User: The target is a HIT domain-containing protein, and the binder is a 78-residue, all-helical minibinder. What does the site look like, and how does the starting design sit on it?
Target sequence: MTLFSKIVAGEIPSYRCAENEEFYAFLDISPLSQGHTLVIPKREEDYFFDLTDEELSRMMVFTKRVARAIKTAFPCLKVGMAVLGLEVNHAHIHLVPMKTEGDMDFRKEKLQLSAEEMQQTAHKILTTFEAEK
Starting binder sequence: MSEVERALRLAYEFKREMRRNPAEARELRLEIKMLVQFYLQPLGSREEVQALLDALDRDNTGKIIEYLRRFEAAERRR

Predicted complex (target, then binder):
């Protein structure tokens, strides 16, 4: 069972941003910018491109909805998207609020936000997500 | 077992696995980081928590274990 499967199961806590039957979104605890969110399938799959075409299609629709909630909740120019996948053996999409392209530099020093800031960030995204149709 | 004792066990496993099983070690590091973020912050000053998080980001196992032992001692004094 991967670390992200433990998060989906509730065995390890997370800052939940969005959820449906197949997908889960939560804050990256080492964020590049405030609102940096991970979107994962609940089904455990290591390699993002081994997801089925149907799963990928549904995942992208969910991801779009999450990205819209992020953009509404936080001032940014655009939400950047990337798939990397070397840190955890569970497929995940990074969504990063950007004001500059440098906000997507995964080599840079990560933000260290307080637990209170993280909780407020996730809550704002979640309530925005839930208000969308 | 307390969450700091759990984090210490994971830190020793991380130290053991870093060279043998890099993929497993990366997940261990992240699990420790999550325990710090969600459970261990009351056991130290803001500066100490920051130092532990920095040590995790740099794979400095000696510092990781040092700060977790300080947190364990602080918990036992309660």
């Amino acid at each position: 069972m991967t670390l992200f499967s433990k998060i989906v199961a509730g065995e390890i806590p997370s800052y939940r941003c969005a959820e449906n039957e197949e997908f889960y979104a939560f804050l990256d605890i080492s964020p590049l910018s405030q609102g940096h969110t991970l979107v994962i399938p609940k089904r455990e799959e290591d390699y993002f491109f081994d997801l089925t075409d149907e799963e990928l299609s549904r995942m992208m629709v969910f991801t779009k909805r999450v990205a819209r909630a992020i953009k509404t909740a936080f001032p940014c120019l655009k939400v950047g998207m990337a798939v990397l996948g070397l840190e955890v053996n569970h497929a995940h999409i990074h969504l990063v609020p950007m004001k500059t392209e440098g906000d997507m530099d995964f080599r840079k020093e990560k933000l260290q936000l307080s637990a209170e800031e993280m909780q407020q960030t996730a809550h704002k995204i979640l309530t925005t997500f839930e208000a969308e149709k | 077992m307390s969450e700091v004792e759990r984090a210490l066990r994971l830190a020793y496993e991380f130290k053991r696995e870093m060279r043998r099983n890099p993929a497993e070690a990366r997940e261990l590091r992240l699990e420790i980081k999550m325990l710090v973020q969600f459970y261990l912050q009351p056991l130290g000053s803001r500066e100490e928590v920051q130092a532990l998080l920095d040590a995790l980001d740099r794979d400095n196992t000696g510092k990781i274990i040092e700060y977790l032992r300080r947190f364990e001692a602080a918990e036992r004094r309660r």

Advisor: HIT proteins are named for a histidine triad motif and typically act on nucleotides. The site combines a greasy patch (Leu3, Ile7, Ile12, Phe26, Ile29) with Pro13, Ser14 and Tyr15 on a loop, charged Lys6 and Glu87, and a stretch from Gln112 to Met118 that runs from loop into helix. The binder lays its second helix across most of this, with helix 3 near Gln112. Structures and verdicts alike come from computation, not from measurement, so whether any of these designs really binds is unknown.

User: Take K33Y together with Q50N. What do the old residues do, and how does the variant fare?

Advisor: Lys33, on helix 2, lies against the target's Ile29 and hydrogen-bonds to Ser30; Gln50, on helix 3, hydrogen-bonds to Gln112. The double variant is a predicted loss, so the starting design remains the best design so far. Tyr33 still covers Ile29 but has no bond to Ser30, and Asn50 hardly reaches Gln112. Lost polar contacts may explain the result, though the pair can't be separated here.

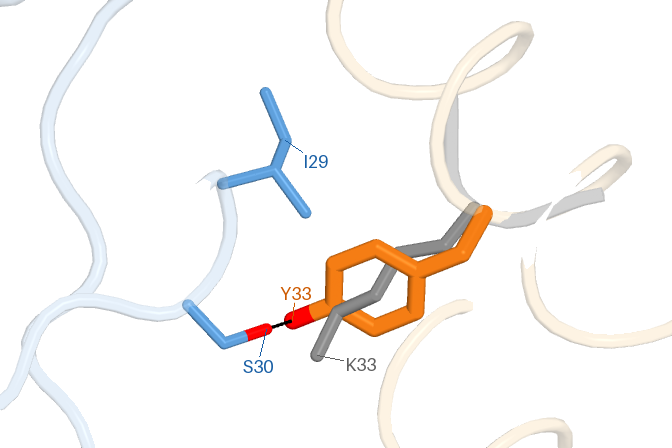
Close-up of K33Y, with the old side chain in gray, the new one in orange and the target's Ile29 and Ser30 in blue. The close-ups each come from a single predicted structure, whose polar contacts are dashed; only those that persist from model to model count as bonds in the text.

User: Next is M34F, in the middle of helix 2. What surrounds that position?

Advisor: Met34 sits among the target's Leu3, Ile7, Ile12 and Ile29. The mutation is computed to be favorable, and Phe34 is carried forward. It touches the same four residues, so the contact list alone doesn't explain the gain. A plausible reason is that a larger, aromatic side chain fills this hydrophobic patch better.

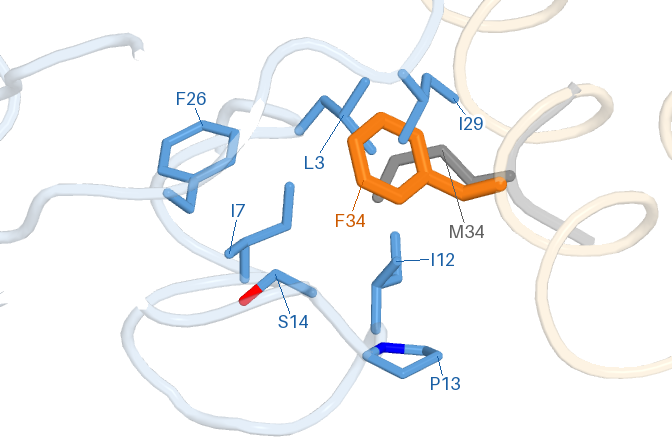
Close-up of M34F, with the target's Leu3, Ile7, Ile12, Pro13, Ser14, Phe26 and Ile29.

User: On that design, what about L30I and F38Y together?

Advisor: Leu30 touches the target's Leu3 and Ile29, while Phe38 covers Pro13, Ser14 and Tyr15. Computed binding goes down, and the pair is dropped. Ile30 keeps only Leu3. Tyr38 holds all three of its neighbors, but the binder's Gln37, next door, loses its hydrogen bond to Tyr15 and its packing there. That lost bond may be part of the cost.

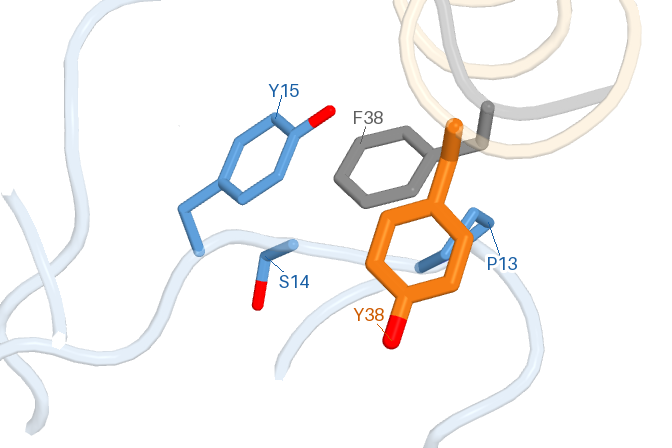
Close-up of F38Y from the paired variant, with the target's Pro13, Ser14 and Tyr15.

User: And F38Y alone, with Leu30 left in place?

Advisor: The starting point is the same: Phe38 against Pro13, Ser14 and Tyr15. Alone, the mutation brings a large predicted loss, so Phe38 stays. Tyr38 keeps Pro13 and Tyr15 but not Ser14, and Gln37 again loses its bond to the target's Tyr15. The added hydroxyl seems to upset this polar neighborhood.

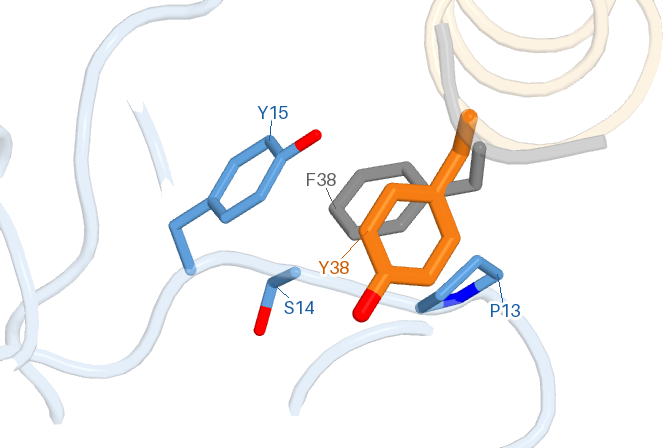
Close-up of F38Y as a single mutation, with the target's Pro13, Ser14 and Tyr15.

User: Then change the neighbor: Q37N, with L53F on helix 3. What do those two residues touch beforehand?

Advisor: Gln37 packs against the target's Tyr15 and hydrogen-bonds to it; Leu53 only grazes Gln112. This variant is a predicted gain and becomes the best design so far. Asn37 keeps the Tyr15 bond with a shorter side chain, while Phe53 makes no lasting contact with the target. The contacts don't show where the gain comes from, and neither mutation can claim it alone.

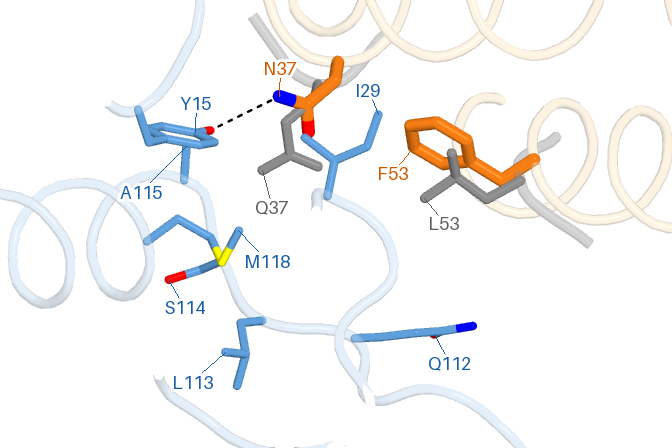
Close-up of Q37N and L53F, with the target's Tyr15, Ile29, Gln112, Leu113, Ser114, Ala115 and Met118.

User: What does P42E do, near the end of helix 2?

Advisor: Pro42 has no lasting contact with the target. Computed binding is essentially unchanged, and the mutation isn't adopted. Glu42 makes no contact either, which fits a position outside the interface.

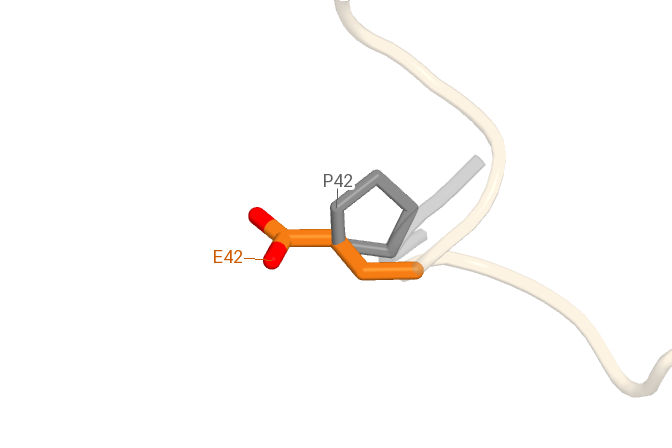
Close-up of P42E, where no target residue is near enough to be drawn.

User: E27Y puts an aromatic ring where Glu27 hydrogen-bonds to the backbone of the target's Leu3 and packs on its side. How does that come out?

Advisor: It is computed to be strongly unfavorable, and Glu27 stays. Tyr27 still bonds to the Leu3 backbone and even adds contact with Thr2, so the contacts don't account for the loss. The bulk of the ring, or the missing negative charge, may be what this spot tolerates poorly.

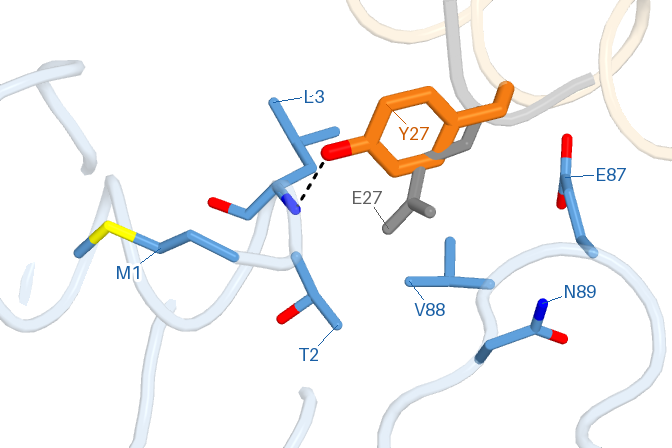
Close-up of E27Y, with the target's Met1, Thr2, Leu3, Glu87, Val88 and Asn89.

User: Y39R swaps an aromatic for a positive charge. What is at stake?

Advisor: Tyr39 rests on the target's Pro13. The variant is a predicted loss and is set aside. Arg39 also touches Pro13, so contact as such isn't missing; a flat aromatic face probably suits proline better than a flexible, charged chain.

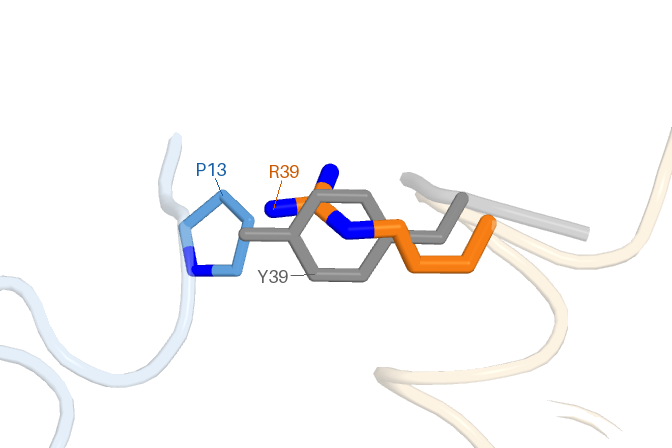
Close-up of Y39R, with the target's Pro13.

User: E31R reverses a charge on helix 2. What does Glu31 hold?

Advisor: It packs on the target's Leu3 and Ile12 and forms a salt bridge with Lys6. With arginine, computed binding goes down, and Glu31 is retained. Arg31 loses that packing and sits near Lys6 with the same charge, so repulsion is a likely reason.

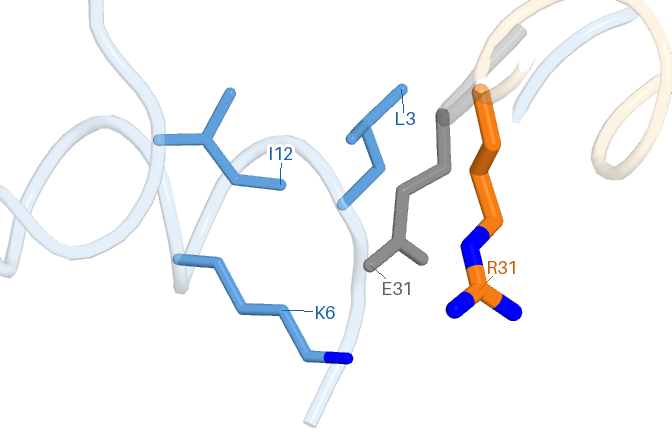
Close-up of E31R, with the target's Leu3, Lys6 and Ile12.

User: What if E27F and E31D are made together, so that one glutamate becomes aromatic and the other merely shorter?

Advisor: Glu27 bonds to the target's Leu3 backbone, and Glu31 has its Lys6 salt bridge and its packing on Leu3 and Ile12. The double variant is computed to be unfavorable, and the best design so far stands. Phe27 turns to Glu87, Val88 and Asn89, while Asp31 scarcely meets Leu3 and no longer pairs with Lys6. Losing both polar links may matter, but the two effects can't be told apart.

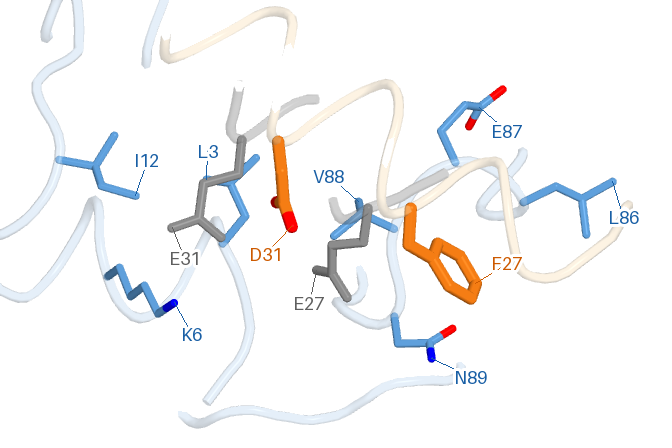
Close-up of E27F and E31D, with the target's Leu3, Lys6, Ile12, Leu86, Glu87, Val88 and Asn89.

User: And E31V, which removes the charge at 31 but adds a greasy side chain near Leu3 and Ile12?

Advisor: Glu31's contacts are as before, Lys6 salt bridge included. The predicted loss is large, and valine is rejected. Val31 makes only slight contact with Leu3 and Ile12. A small, neutral side chain offers nothing to Lys6, which probably outweighs its greasiness.

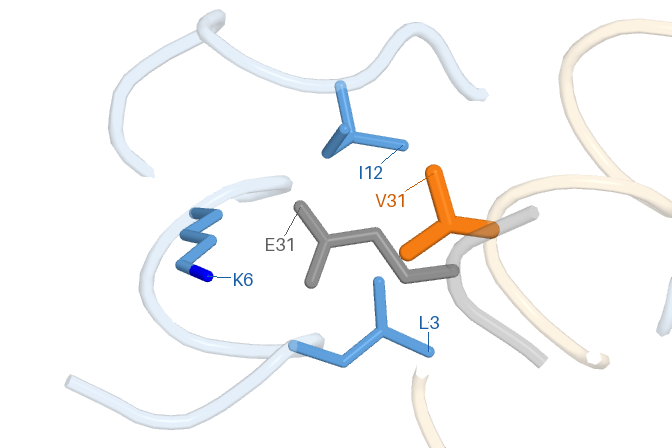
Close-up of E31V, with the target's Leu3, Lys6 and Ile12.

User: K33S leaves a small polar group at 33. Can it stand in for lysine?

Advisor: In this design Lys33 hydrogen-bonds to the target's Ser30. Computed binding goes down sharply with serine, so Lys33 remains. Ser33 has no bond to Ser30 and only brushes Ile29; it is probably too short to do lysine's job.

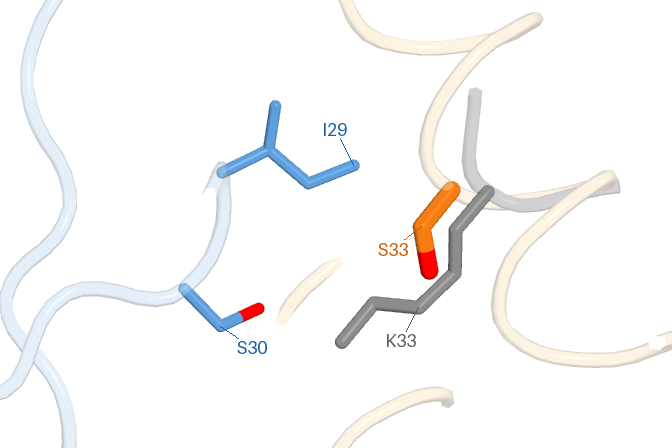
Close-up of K33S, with the target's Ile29 and Ser30.

User: F38M keeps position 38 greasy but not aromatic. What happens against Pro13, Ser14 and Tyr15?

Advisor: Phe38 touches all three, and so does Met38, yet the variant is a large predicted loss and is discarded. The direct contacts don't explain it. Losing the aromatic ring beside Pro13 and Tyr15 is one likely factor; elsewhere, the binder's Glu31 also loses its salt bridge with Lys6.

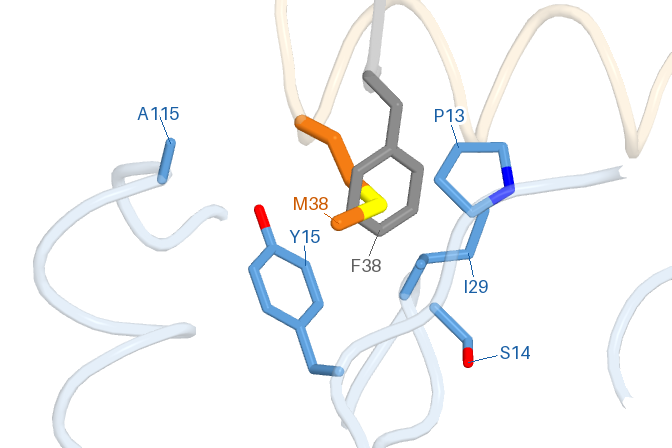
Close-up of F38M, with the target's Pro13, Ser14, Tyr15, Ile29 and Ala115.

User: L30I with F38Y comes up again, now in a design that has Asn37 and Phe53. Does the setting matter?

Advisor: Here Leu30 touches the target's Leu3, and Phe38 covers Pro13, Ser14 and Tyr15. This time the pair is a predicted gain, and both mutations are carried forward. Ile30 keeps Leu3; Tyr38 keeps Pro13 and Tyr15. In the earlier setting Gln37 lost its bond to Tyr15, whereas Asn37 keeps its own, which may be why tyrosine is now accepted. The credit belongs to the pair in this setting.

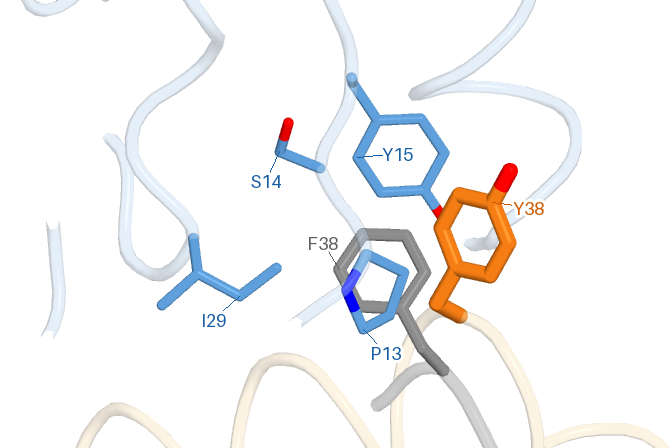
Close-up of F38Y in the design with Asn37 and Phe53, with the target's Pro13, Ser14, Tyr15 and Ile29.

User: What about E72L, on helix 4?

Advisor: Glu72 has no lasting contact with the target, and neither does Leu72. The prediction barely moves, and Glu72 stays. As with Pro42, the position lies away from the interface.

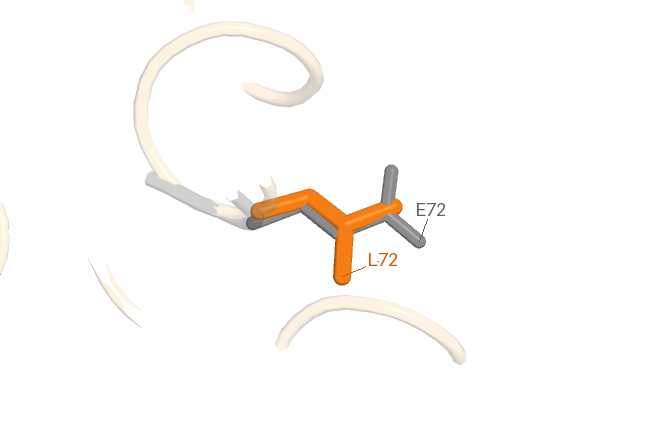
Close-up of E72L, where no target residue is near enough to be drawn.

User: Q41E adds a negative charge at the end of helix 2 that faces Ser114. What follows?

Advisor: Gln41 packs on the target's Ser114. The mutation is computed to be favorable, giving a new best design so far. Glu41 touches Ser114 and Ala115 and hydrogen-bonds to the backbone of Ala115. A negative charge often suits the start of a helix, which is where Ala115 lies. The gain comes even though the binder's Arg46 gives up a salt bridge with Glu117.

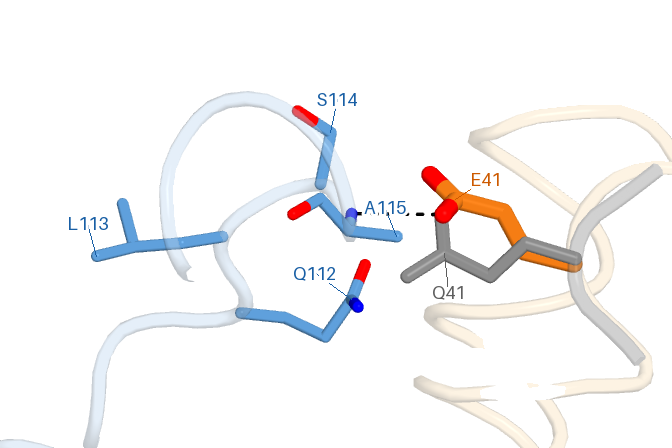
Close-up of Q41E, with the target's Gln112, Leu113, Ser114 and Ala115.

User: N37H tries a ring at 37. What does Asn37 do by now?

Advisor: It packs on the target's Tyr15 and Ile29 and hydrogen-bonds to both Tyr15 and the backbone of Leu113. Histidine brings a large predicted loss, so Asn37 is kept. His37 retains the Tyr15 and Ile29 contacts but not the Leu113 bond, and the binder's Lys33 loses its hold on Ile29 and Ser30. The larger ring probably fits less well.

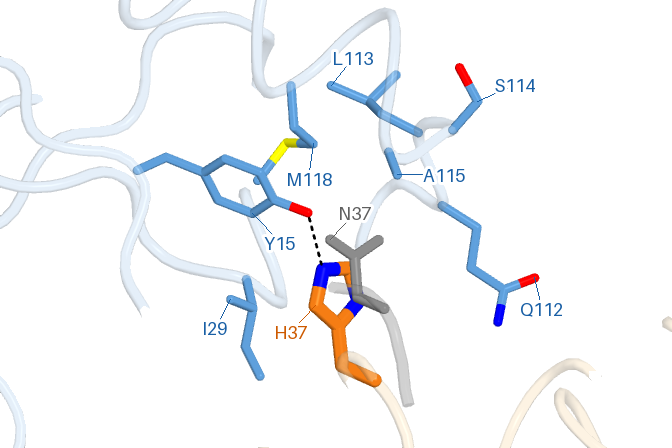
Close-up of N37H, with the target's Tyr15, Ile29, Gln112, Leu113, Ser114, Ala115 and Met118.

User: And Q50N alone, without any change at 33?

Advisor: Gln50 now only skims the target's Gln112. Computed binding stays level, and the mutation isn't taken up. Asn50 packs on Gln112, but Arg46 loses its bond to that residue's backbone, so the contacts may roughly cancel.

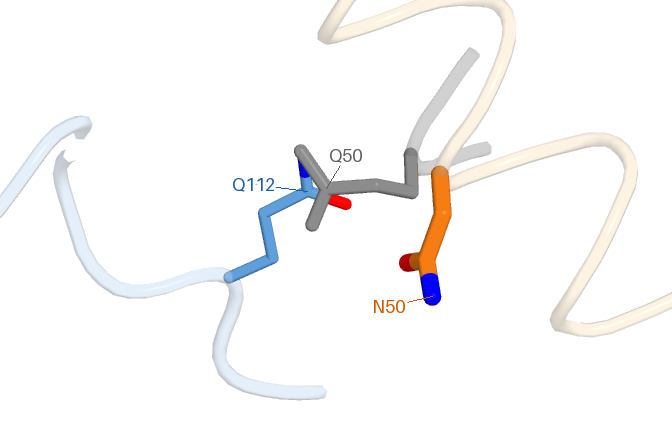
Close-up of Q50N, with the target's Gln112.

User: Which design stands at the end?

Advisor: The one with L30I, M34F, Q37N, F38Y, Q41E and L53F, a large predicted gain over the starting design.
Final binder sequence: MSEVERALRLAYEFKREMRRNPAEARELRIEIKFLVNYYLEPLGSREEVQALFDALDRDNTGKIIEYLRRFEAAERRR

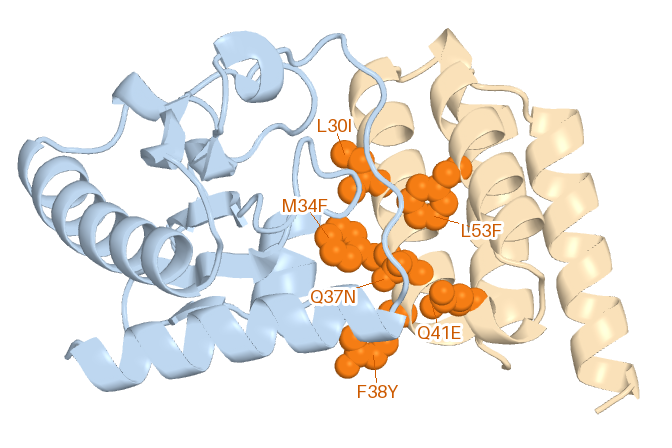
The whole final complex, with the target in pale blue, the binder in pale orange and the side chains that differ from the start as orange spheres.

User: So what does this target want from a binder?

Advisor: The predictions favor one helix that matches greasy to greasy and charge to opposite charge. At 34, a large aromatic suits the patch around Ile7, Ile12 and Ile29. At 33, lysine is favored for reaching Ser30 while covering Ile29; serine fares much worse, and tyrosine did poorly in a pair. At 31, glutamate is favored near Lys6, and arginine and valine both lose. At 27, glutamate is safest: tyrosine loses badly, and phenylalanine was in a losing pair.

Around Pro13 and Tyr15, aromatics do best. Tyrosine beats arginine at 39, and methionine is poor at 38, where the choice between phenylalanine and tyrosine depends on the neighbors. Asparagine at 37 is much preferred to histidine, though its advantage over glutamine was seen only alongside L53F. At 41, glutamate suits the start of the helix at Ala115.

What to avoid is positive charge facing Lys6, bulky rings at 27 or 37, and short side chains at 33. Changes at 42 and 72, away from the target, are predicted to matter little. Arg26 and Arg29 contact the Leu86 and Glu87 region in the model, but no variant tests them, so their importance remains open.